Nanobody design against the KTSC domain-containing protein of Azoarcus

The target is a KTSC domain-containing protein from Azoarcus, possibly a single domain of it, with the sequence: MERYQNLSGRSSITGYEIGDGQIVVEYDDGSAYLFTKGSVGAGSVTEMARLARSGYGLYSYIAAVVKKRRAKRIR

The starting nanobody (VHH), numbered sequentially along its chain rather than by an antibody scheme, is: QVQLQESGGGLVQPGGSLRLSCAASGTFGKSLIVGWYRQAPGKERELVASILLSGSAKYAESVEGRFTISRDNVKNTLYLQMNSLKPEDTAMYYCRDFADDSWGQGTQVTVSS

Folding the sequences together gives this model.
């Protein structure tokens, strides 16, 4: 699990892990979600990975574009 | 679609150990996150442990320090080492690829004196 830099200082996202066509996102309440190209589309997984590595905008992208409801909750 | 086959369950005394295995087909060894669930009689399935492709693992509080999850991405196999077993660990254990909605038949673990 990679640490999310949270450069805005305001995101509840704490970590992520990137795989082939997949991304896991972890939040400060201990919850985690799996996003796949099958559930959110390959373009969204690619953009989420870019935002995750950059440390900016991942939370807002999920809230506005992808939505957690399209992810599989891990925990 | 992933096909999963759990094995290694059995009857054991409290304090004993078991090692569960999950043989998988398809893309299991490339799956970002895989794990073990269990279901006791009359209860909902619960996540026991999960492991990322990187090897990073998470555990339910009830099993932390006693159970160890591992994966062999070459053999497409998932393991659960269960030590210091307690009667409350009695359940059917299932492996899962989180990217897949299917379940195997599971393997029964029974801990009784």
């Amino acid at each position: 699990m990679e640490r999310y830099q949270n450069l805005s200082g305001r995101s509840s996202i704490t970590g992520y892990e990137i795989g082939d066509g997949q991304i896991v996102v972890e939040y400060d309440d201990g919850s985690a979600y799996l996003f796949t190209k099958g559930s959110v589309g390959a373009g969204s997984v690619t953009e989420m990975a870019r935002l995750a590595r950059s440390g900016y905008g991942l939370y807002s992208y999920i809230a506005a574009v992808v939505k957690k409801r399209r992810a599989k909750r891990i925990r | 679609q992933v096909q999963l086959q759990e094995s290694g369950g059995g009857l054991v005394q409290p304090g004993g150990s078991l090692r569960l295995s999950c043989a998988a087909s398809g893309t299991f060894g490339k799956s970002l996150i895989v794990g073990w669930y269990r279901q006791a009689p009359g209860k909902e399935r619960e996540l026991v442990a999960s492991i990322l492709l990187s090897g990073s693992a998470k555990y339910a509080e009830s099993v932390e320090g006693r159970f160890t999850i591992s994966r062999d991405n070459v053999k497409n196999t998932l393991y659960l080492q269960m030590n210091s077993l307690k009667p409350e660990d009695t359940a059917m254990y299932y492996c899962r690829d989180f990217a897949d909605d299917s379940w195997g038949q599971g393997t029964q673990v029974t801990v009784s004196s």

All structures and binding outcomes here come from computation, and none has been measured.

The first candidate carries L52Y in the binder's CDR2, where leucine rests against the target's M1 and E17. Consider this replacement, which tends to improve predicted binding. Tyrosine keeps those contacts and also reaches target V24, so its larger ring probably covers more of the strand surface. The L52Y design becomes the parent sequence, on which further candidates are built.

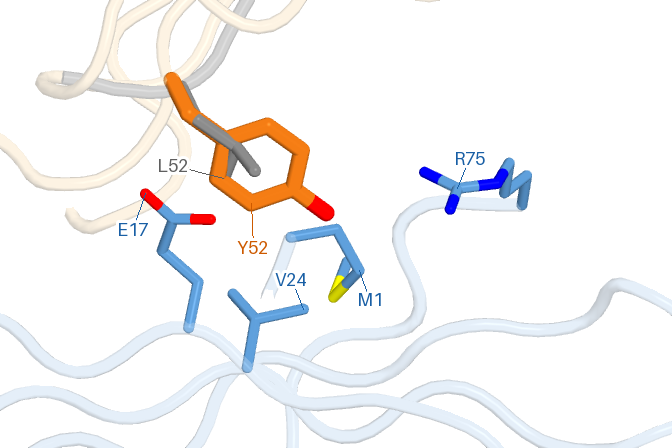
L52Y beside target M1, E17, V24 and R75, with the old side chain gray, the new one orange and target residues blue. In every panel, a dashed line is a polar contact in that particular model; some don't hold up in repeat predictions, and the text doesn't count them.

Y52H changes the same binder position, whose tyrosine lies against target M1, E17 and V24. Under Y52H, predicted binding is much worse. No reliable bound arrangement emerges, leaving no new contacts to inspect. A smaller, more polar ring may be a poor cover for methionine and valine. Y52 stays.

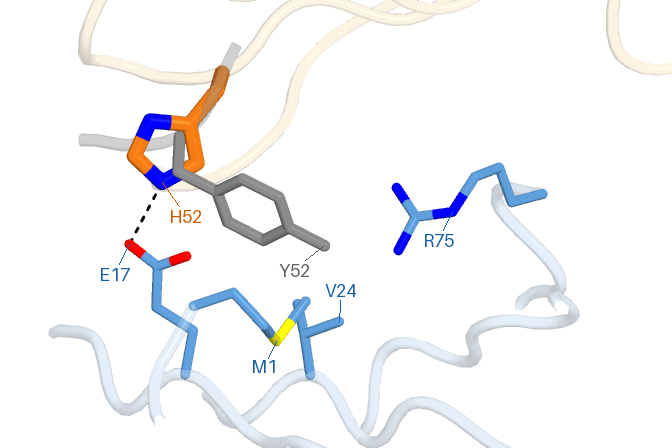
Y52H with target M1, E17, V24 and R75.

S54E replaces a CDR2 serine that hydrogen bonds to target E17. With S54E, the binder is predicted to bind less avidly. Its placement on the target is uncertain, but a plausible reason is that glutamate removes a small hydrogen-bond donor and brings a negative charge close to another. The parent sequence keeps S54.

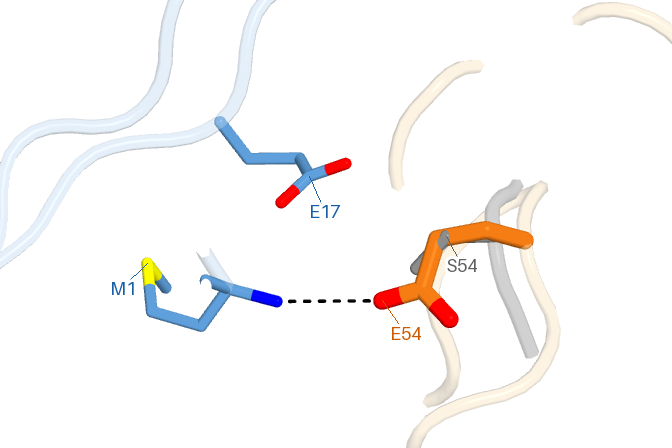
S54E with target M1 and E17.

F98L alters CDR3, where the phenylalanine sits against target I74. In the F98L variant, modelled recognition of the target is about equal to that of the parent sequence. Leucine still meets I74, and its backbone hydrogen bonds to target K72. Elsewhere, binder L32 loses its backbone bond to Q22 and its contact with V24, and binder I33 leaves L34. An aromatic ring seems unnecessary at 98, but the replacement is not adopted.

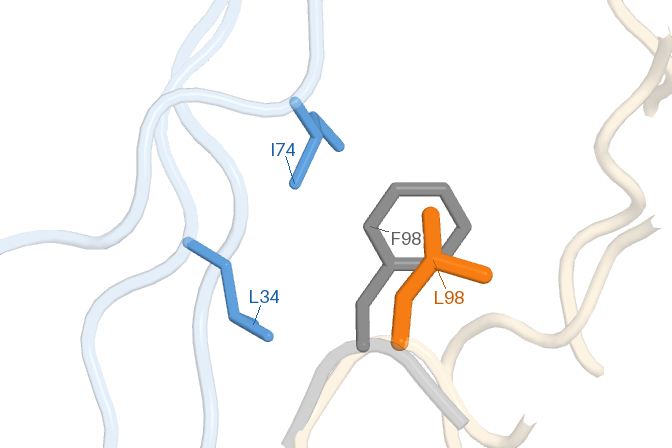
F98L with target L34 and I74.

I33F is a replacement in CDR1, at an isoleucine touching target L34 and I74. Consider its predicted effect, which is to worsen binding greatly. The complex cannot be modelled with confidence. Both side chains are hydrophobic, so the likelier difficulty is shape, with a broad, rigid ring failing to fit where isoleucine does. I33 is retained.

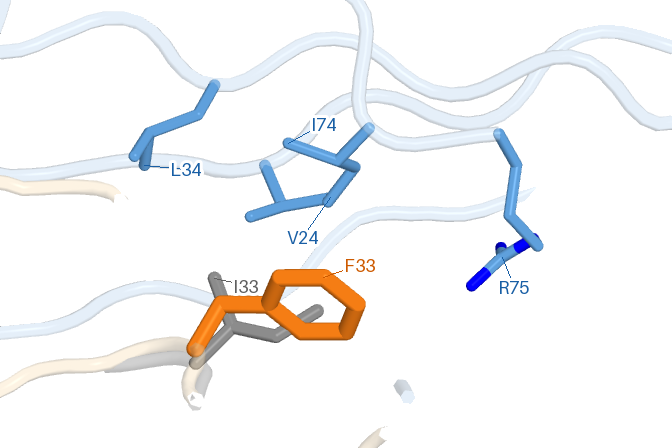
I33F with target V24, L34, I74 and R75.

F98I returns to the CDR3 phenylalanine that contacts target I74. Under F98I, computed binding is essentially unaffected. Like leucine, isoleucine touches I74 and makes a backbone hydrogen bond to target K72. Binder S56 gains a bond to the M1 backbone, while binder I33 loses L34 and binder A99 loses its backbone bond to K72. Several sizeable hydrophobic side chains apparently serve equally well here, and F98 remains.

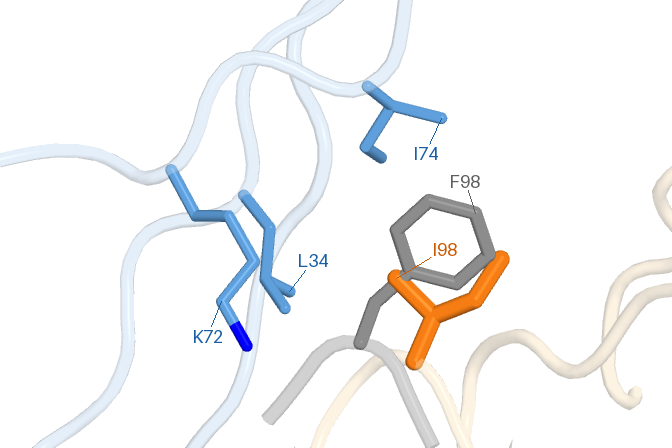
F98I with target L34, K72 and I74.

L32V shortens a CDR1 leucine that lies across target E17, I18, G19, Q22, I23 and V24, with a backbone hydrogen bond to Q22. With L32V, the model suggests that the binder may well bind far more avidly. Valine gives up I18 and I23 but keeps the rest, including the bond. Binder I33 trades L34 for V24, and binder Y52 gains hydrogen bonds to target E26 and R75, although binder K58 loses its salt bridge to E26 and binder A99 its backbone bond to K72. The shorter side chain may let the loops settle into a better position against the strands. The parent sequence now carries L32V+L52Y.

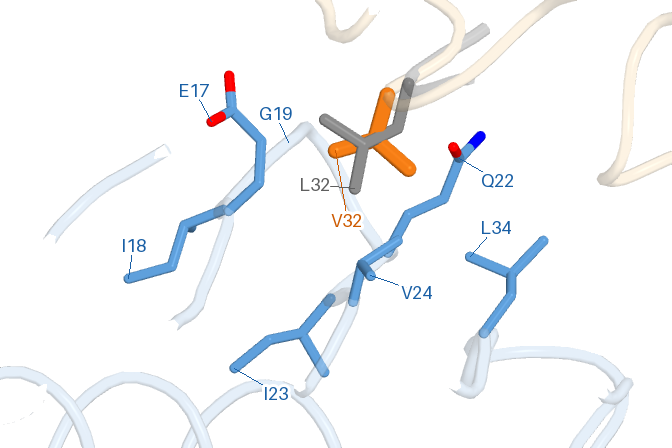
L32V with target E17, I18, G19, Q22, I23, V24 and L34.

S56V replaces a CDR2 serine that hydrogen bonds to the backbone of target M1. In the S56V variant, predicted recognition roughly matches that of the parent sequence. Valine cannot make that side-chain bond and leans on M1 instead, so a nonpolar contact may be compensating for a polar one. S56 is kept.

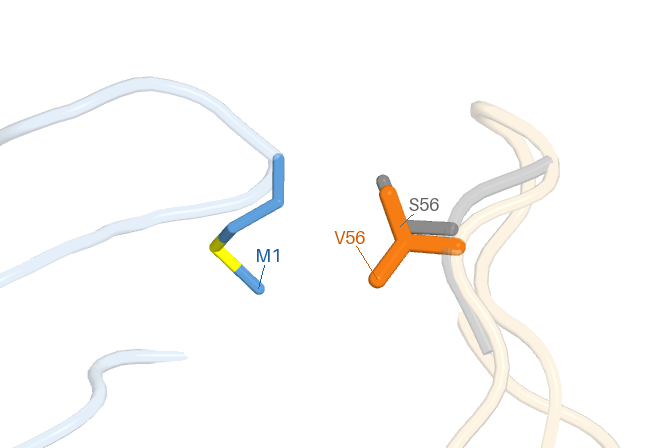
S56V with target M1.

V32N acts on the CDR1 valine that contacts target E17, G19, Q22 and V24 and bonds to Q22 through its backbone. Consider this change, which tends to worsen modelled binding severely. The prediction yields no trustworthy complex. Asparagine is close to valine in size, which suggests that the trouble lies in pressing a polar amide against a partly nonpolar patch, or in losing valine's branched shape. V32 stays.

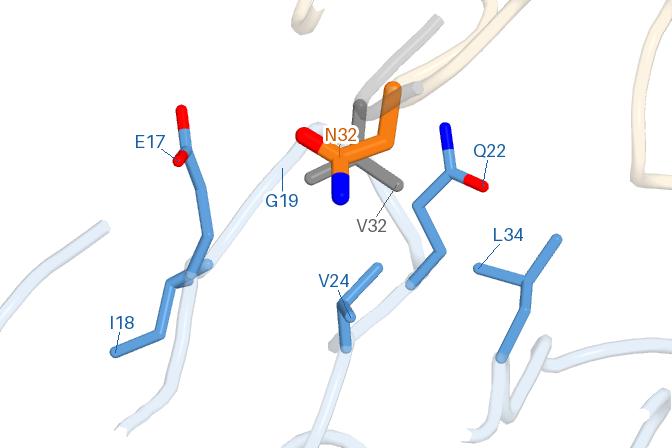
V32N with target E17, I18, G19, Q22, V24 and L34.

Y52S removes the binder ring that covers target M1, E17 and V24 and whose hydroxyl bonds to E26 and R75. Under Y52S, binding is expected to be worse. Serine touches E17 and hydrogen bonds to it, and binder I33 regains target L34, but the other contacts of the tyrosine disappear. A short side chain probably cannot span this stretch of the target, and Y52 is retained.

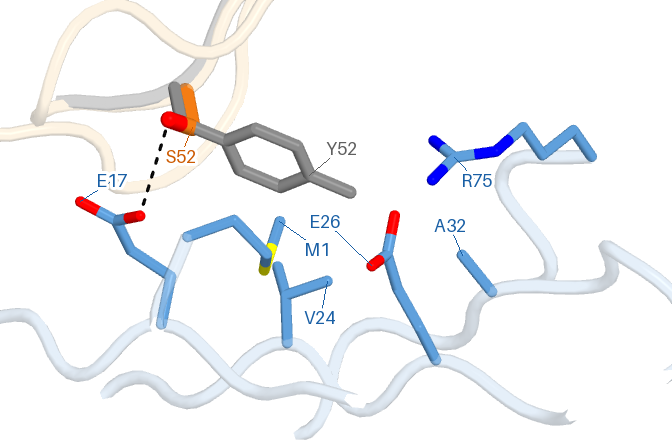
Y52S with target M1, E17, V24, E26, A32 and R75.

D101N neutralizes a CDR3 aspartate that forms a salt bridge with target K72. With D101N, the binder is predicted to bind much as before. Asparagine hydrogen bonds to the same lysine, so a neutral polar partner appears sufficient. The parent sequence keeps D101.

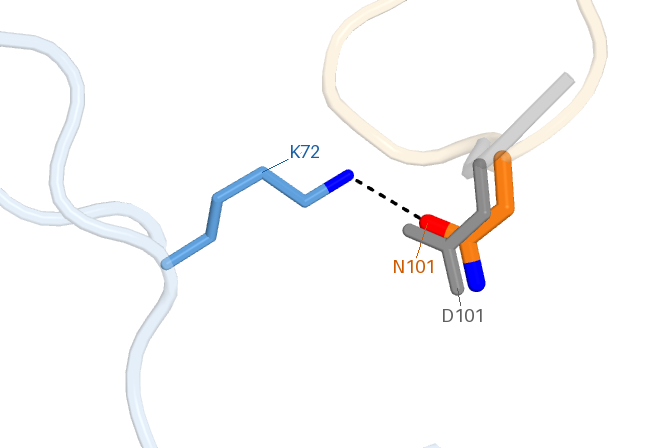
D101N with target K72.

S31V changes a CDR1 serine that only grazes target Q22. In the S31V variant, computed recognition is far poorer than in the parent sequence. Valine makes similarly faint contact with Q22, but binder I33 loses target V24 and binder Y52 loses its hydrogen bond to E26. The local contacts do not explain so large a drop, though a change in the shape of CDR1 could. S31 remains.

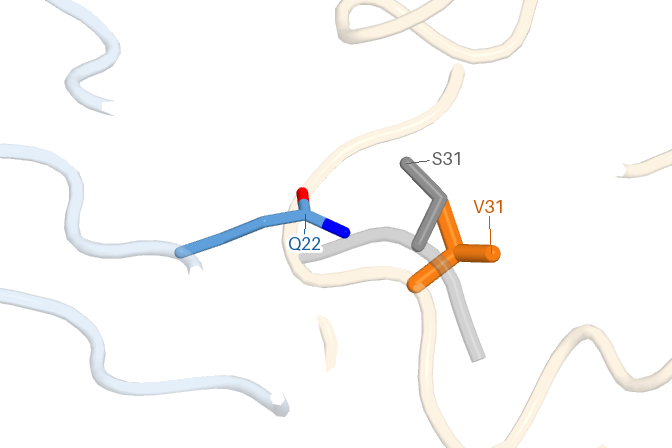
S31V with target Q22.

K58E reverses the charge of a CDR2 lysine that lies against target R75, a residue of the same charge. Consider this reversal, which tends to worsen predicted binding. Glutamate keeps the contact and forms a salt bridge with R75, but it now sits near the negative target E26. Binder Y52 loses its bond to E26, and binder I33 loses V24. Repulsion from E26 and these losses probably outweigh the new bridge, and the replacement is dropped.

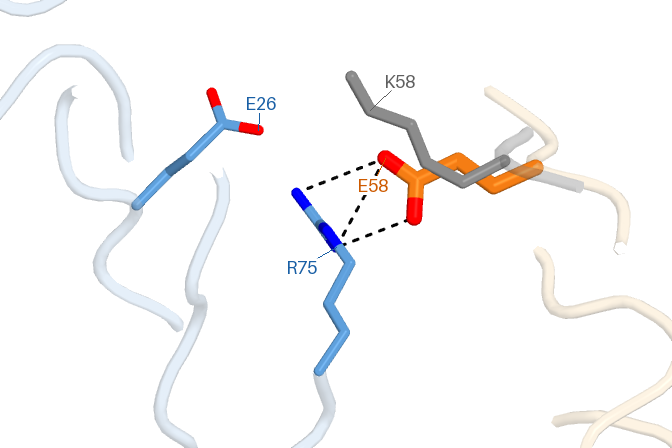
K58E with target E26 and R75.

K58R replaces that same binder lysine beside target R75 with another positive residue. Under K58R, modelled binding is better. Arginine still lies against R75 despite their shared charge, and it forms a salt bridge with target E26, while binder Y52 gains packing contact with E26. Its longer reach and flat guanidinium group may let it engage both target residues at once. The parent sequence becomes L32V+L52Y+K58R.

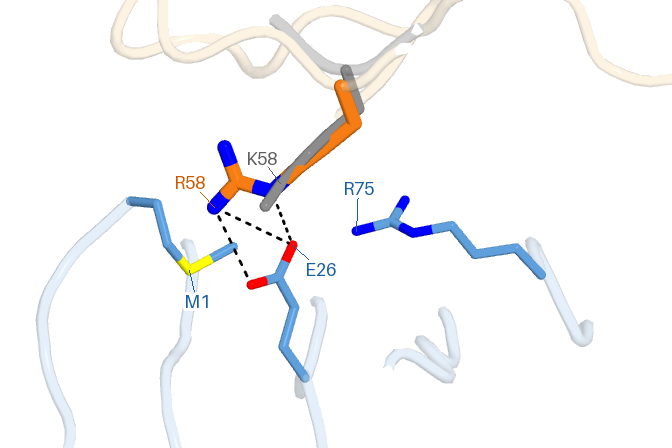
K58R with target M1, E26 and R75.

S54N revisits the CDR2 serine, which in this parent sequence hydrogen bonds to the backbone of target M1 and to E17, the latter through both side chain and backbone. With S54N, the binder is expected to bind far less avidly. Asparagine keeps the M1 bond and the backbone bond to E17, but its side chain merely rests against E17. Binder L53 also loses its backbone bond to E17. The loop seems to need a small hydroxyl here to gather around the glutamate, and S54 stays.

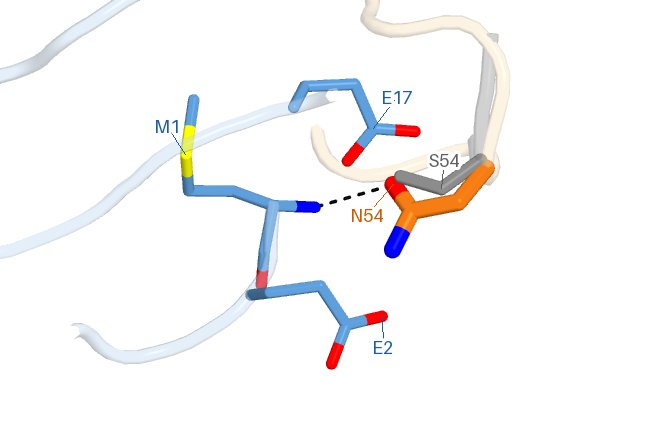
S54N with target M1, E2 and E17.

S54P puts proline in place of the binder serine bonded to target E17 and the M1 backbone. In the S54P variant, predicted recognition is much poorer than in the parent sequence. Proline hardly reaches E17 and makes none of the serine's bonds. Binder L53 loses its backbone bond to E17, and binder V32 and Y52 lose packing against target V24 and E26 respectively. Proline has neither a hydroxyl nor a backbone NH to donate, and its rigidity may also distort the loop. It is not carried forward.

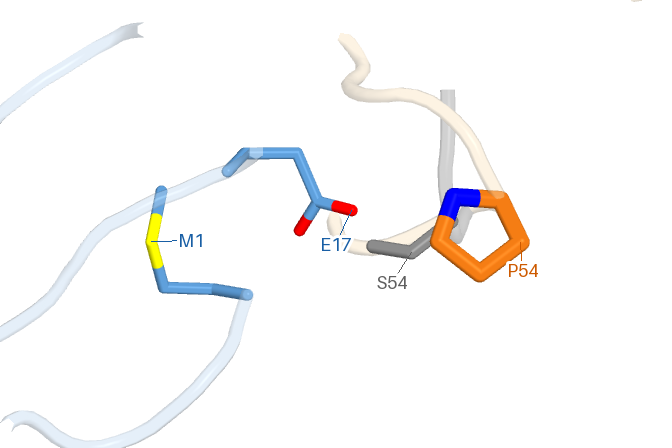
S54P with target M1 and E17.

V32L restores the original CDR1 leucine where valine touches target E17, G19, Q22 and V24 and makes a backbone bond to Q22. Consider this reversion, which tends to worsen computed binding sharply. Leucine again reaches I18 and I23, but the Q22 bond is lost and binder Y52 no longer packs against target E26. Touching more residues does not ensure a better fit, and the extra bulk may hold the binder slightly out of position. V32 is kept.

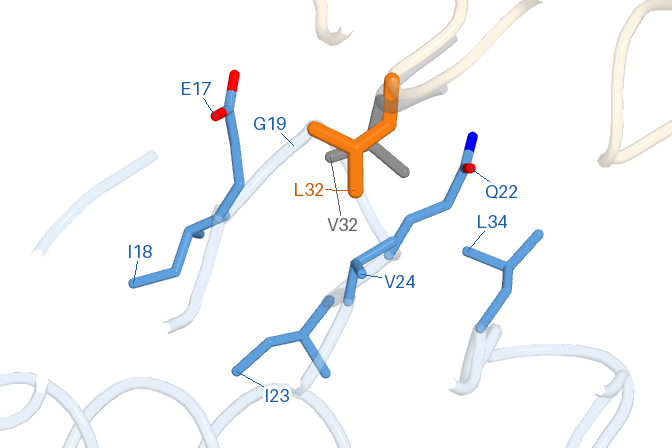
V32L with target E17, I18, G19, Q22, I23, V24 and L34.

Y52M substitutes a flexible chain for the CDR2 tyrosine, which now contacts target M1, E17, V24 and E26 and hydrogen bonds to E26 and R75. Under Y52M, predicted binding is far worse. Methionine still touches M1, E17 and V24 but loses E26 and R75. Binder L53 loses its backbone bond to E17, and binder S56 its bond to the M1 backbone. Tyrosine's long, rigid ring and terminal hydroxyl probably work together to position CDR2, although the contacts do not explain why the drop is larger than for serine. Y52 stays.

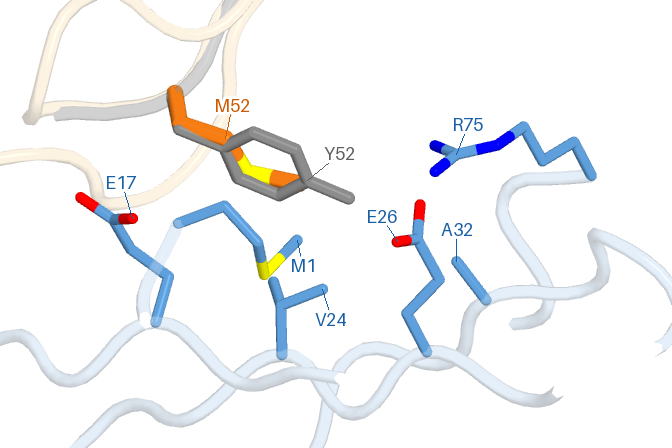
Y52M with target M1, E17, V24, E26, A32 and R75.

The best design overall carries L32V+L52Y+K58R, has a confidently modelled interface and is predicted to bind far better than the starting nanobody. Its sequence is: QVQLQESGGGLVQPGGSLRLSCAASGTFGKSVIVGWYRQAPGKERELVASIYLSGSARYAESVEGRFTISRDNVKNTLYLQMNSLKPEDTAMYYCRDFADDSWGQGTQVTVSS

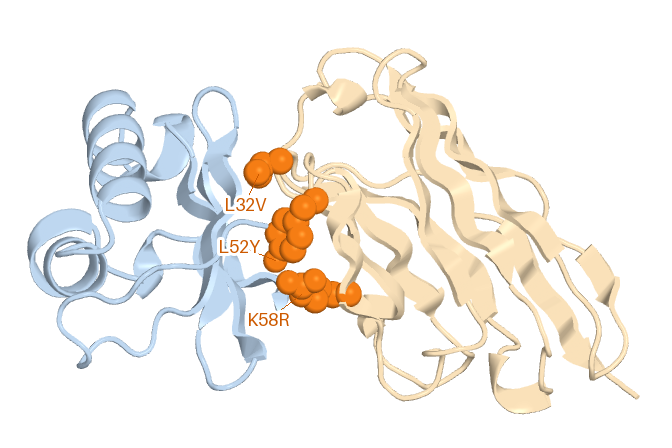
The whole final complex, with the target pale blue, the binder pale orange and the side chains that differ from the start as orange spheres.

The predictions favor a binder that fits CDR1 and CDR2 closely onto the target's strands around E17, Q22, V24, E26 and R75, together with M1. In CDR1, they favor a compact, branched hydrophobic residue at 32, with valine well ahead of leucine and asparagine. They also favor keeping isoleucine rather than phenylalanine at 33, against target V24 and I74, and serine rather than valine at 31, despite its slight contact.

In CDR2, the preferred residue at 52 is tyrosine, which covers target M1, E17 and V24 and bonds to E26 and R75, whereas leucine, histidine, serine and methionine all do worse. Serine is favored at 54, where its hydroxyl and the backbones of 53 and 54 hold target E17, so glutamate, asparagine and proline are best avoided there. At 58, arginine paired with target E26 is preferred to lysine, and an acid is disfavored even with R75 nearby.

The models are more tolerant elsewhere. Binder position 56 accepts serine or valine beside target M1, position 98 accepts phenylalanine, leucine or isoleucine against target I74, and position 101 accepts aspartate or asparagine as a partner for target K72.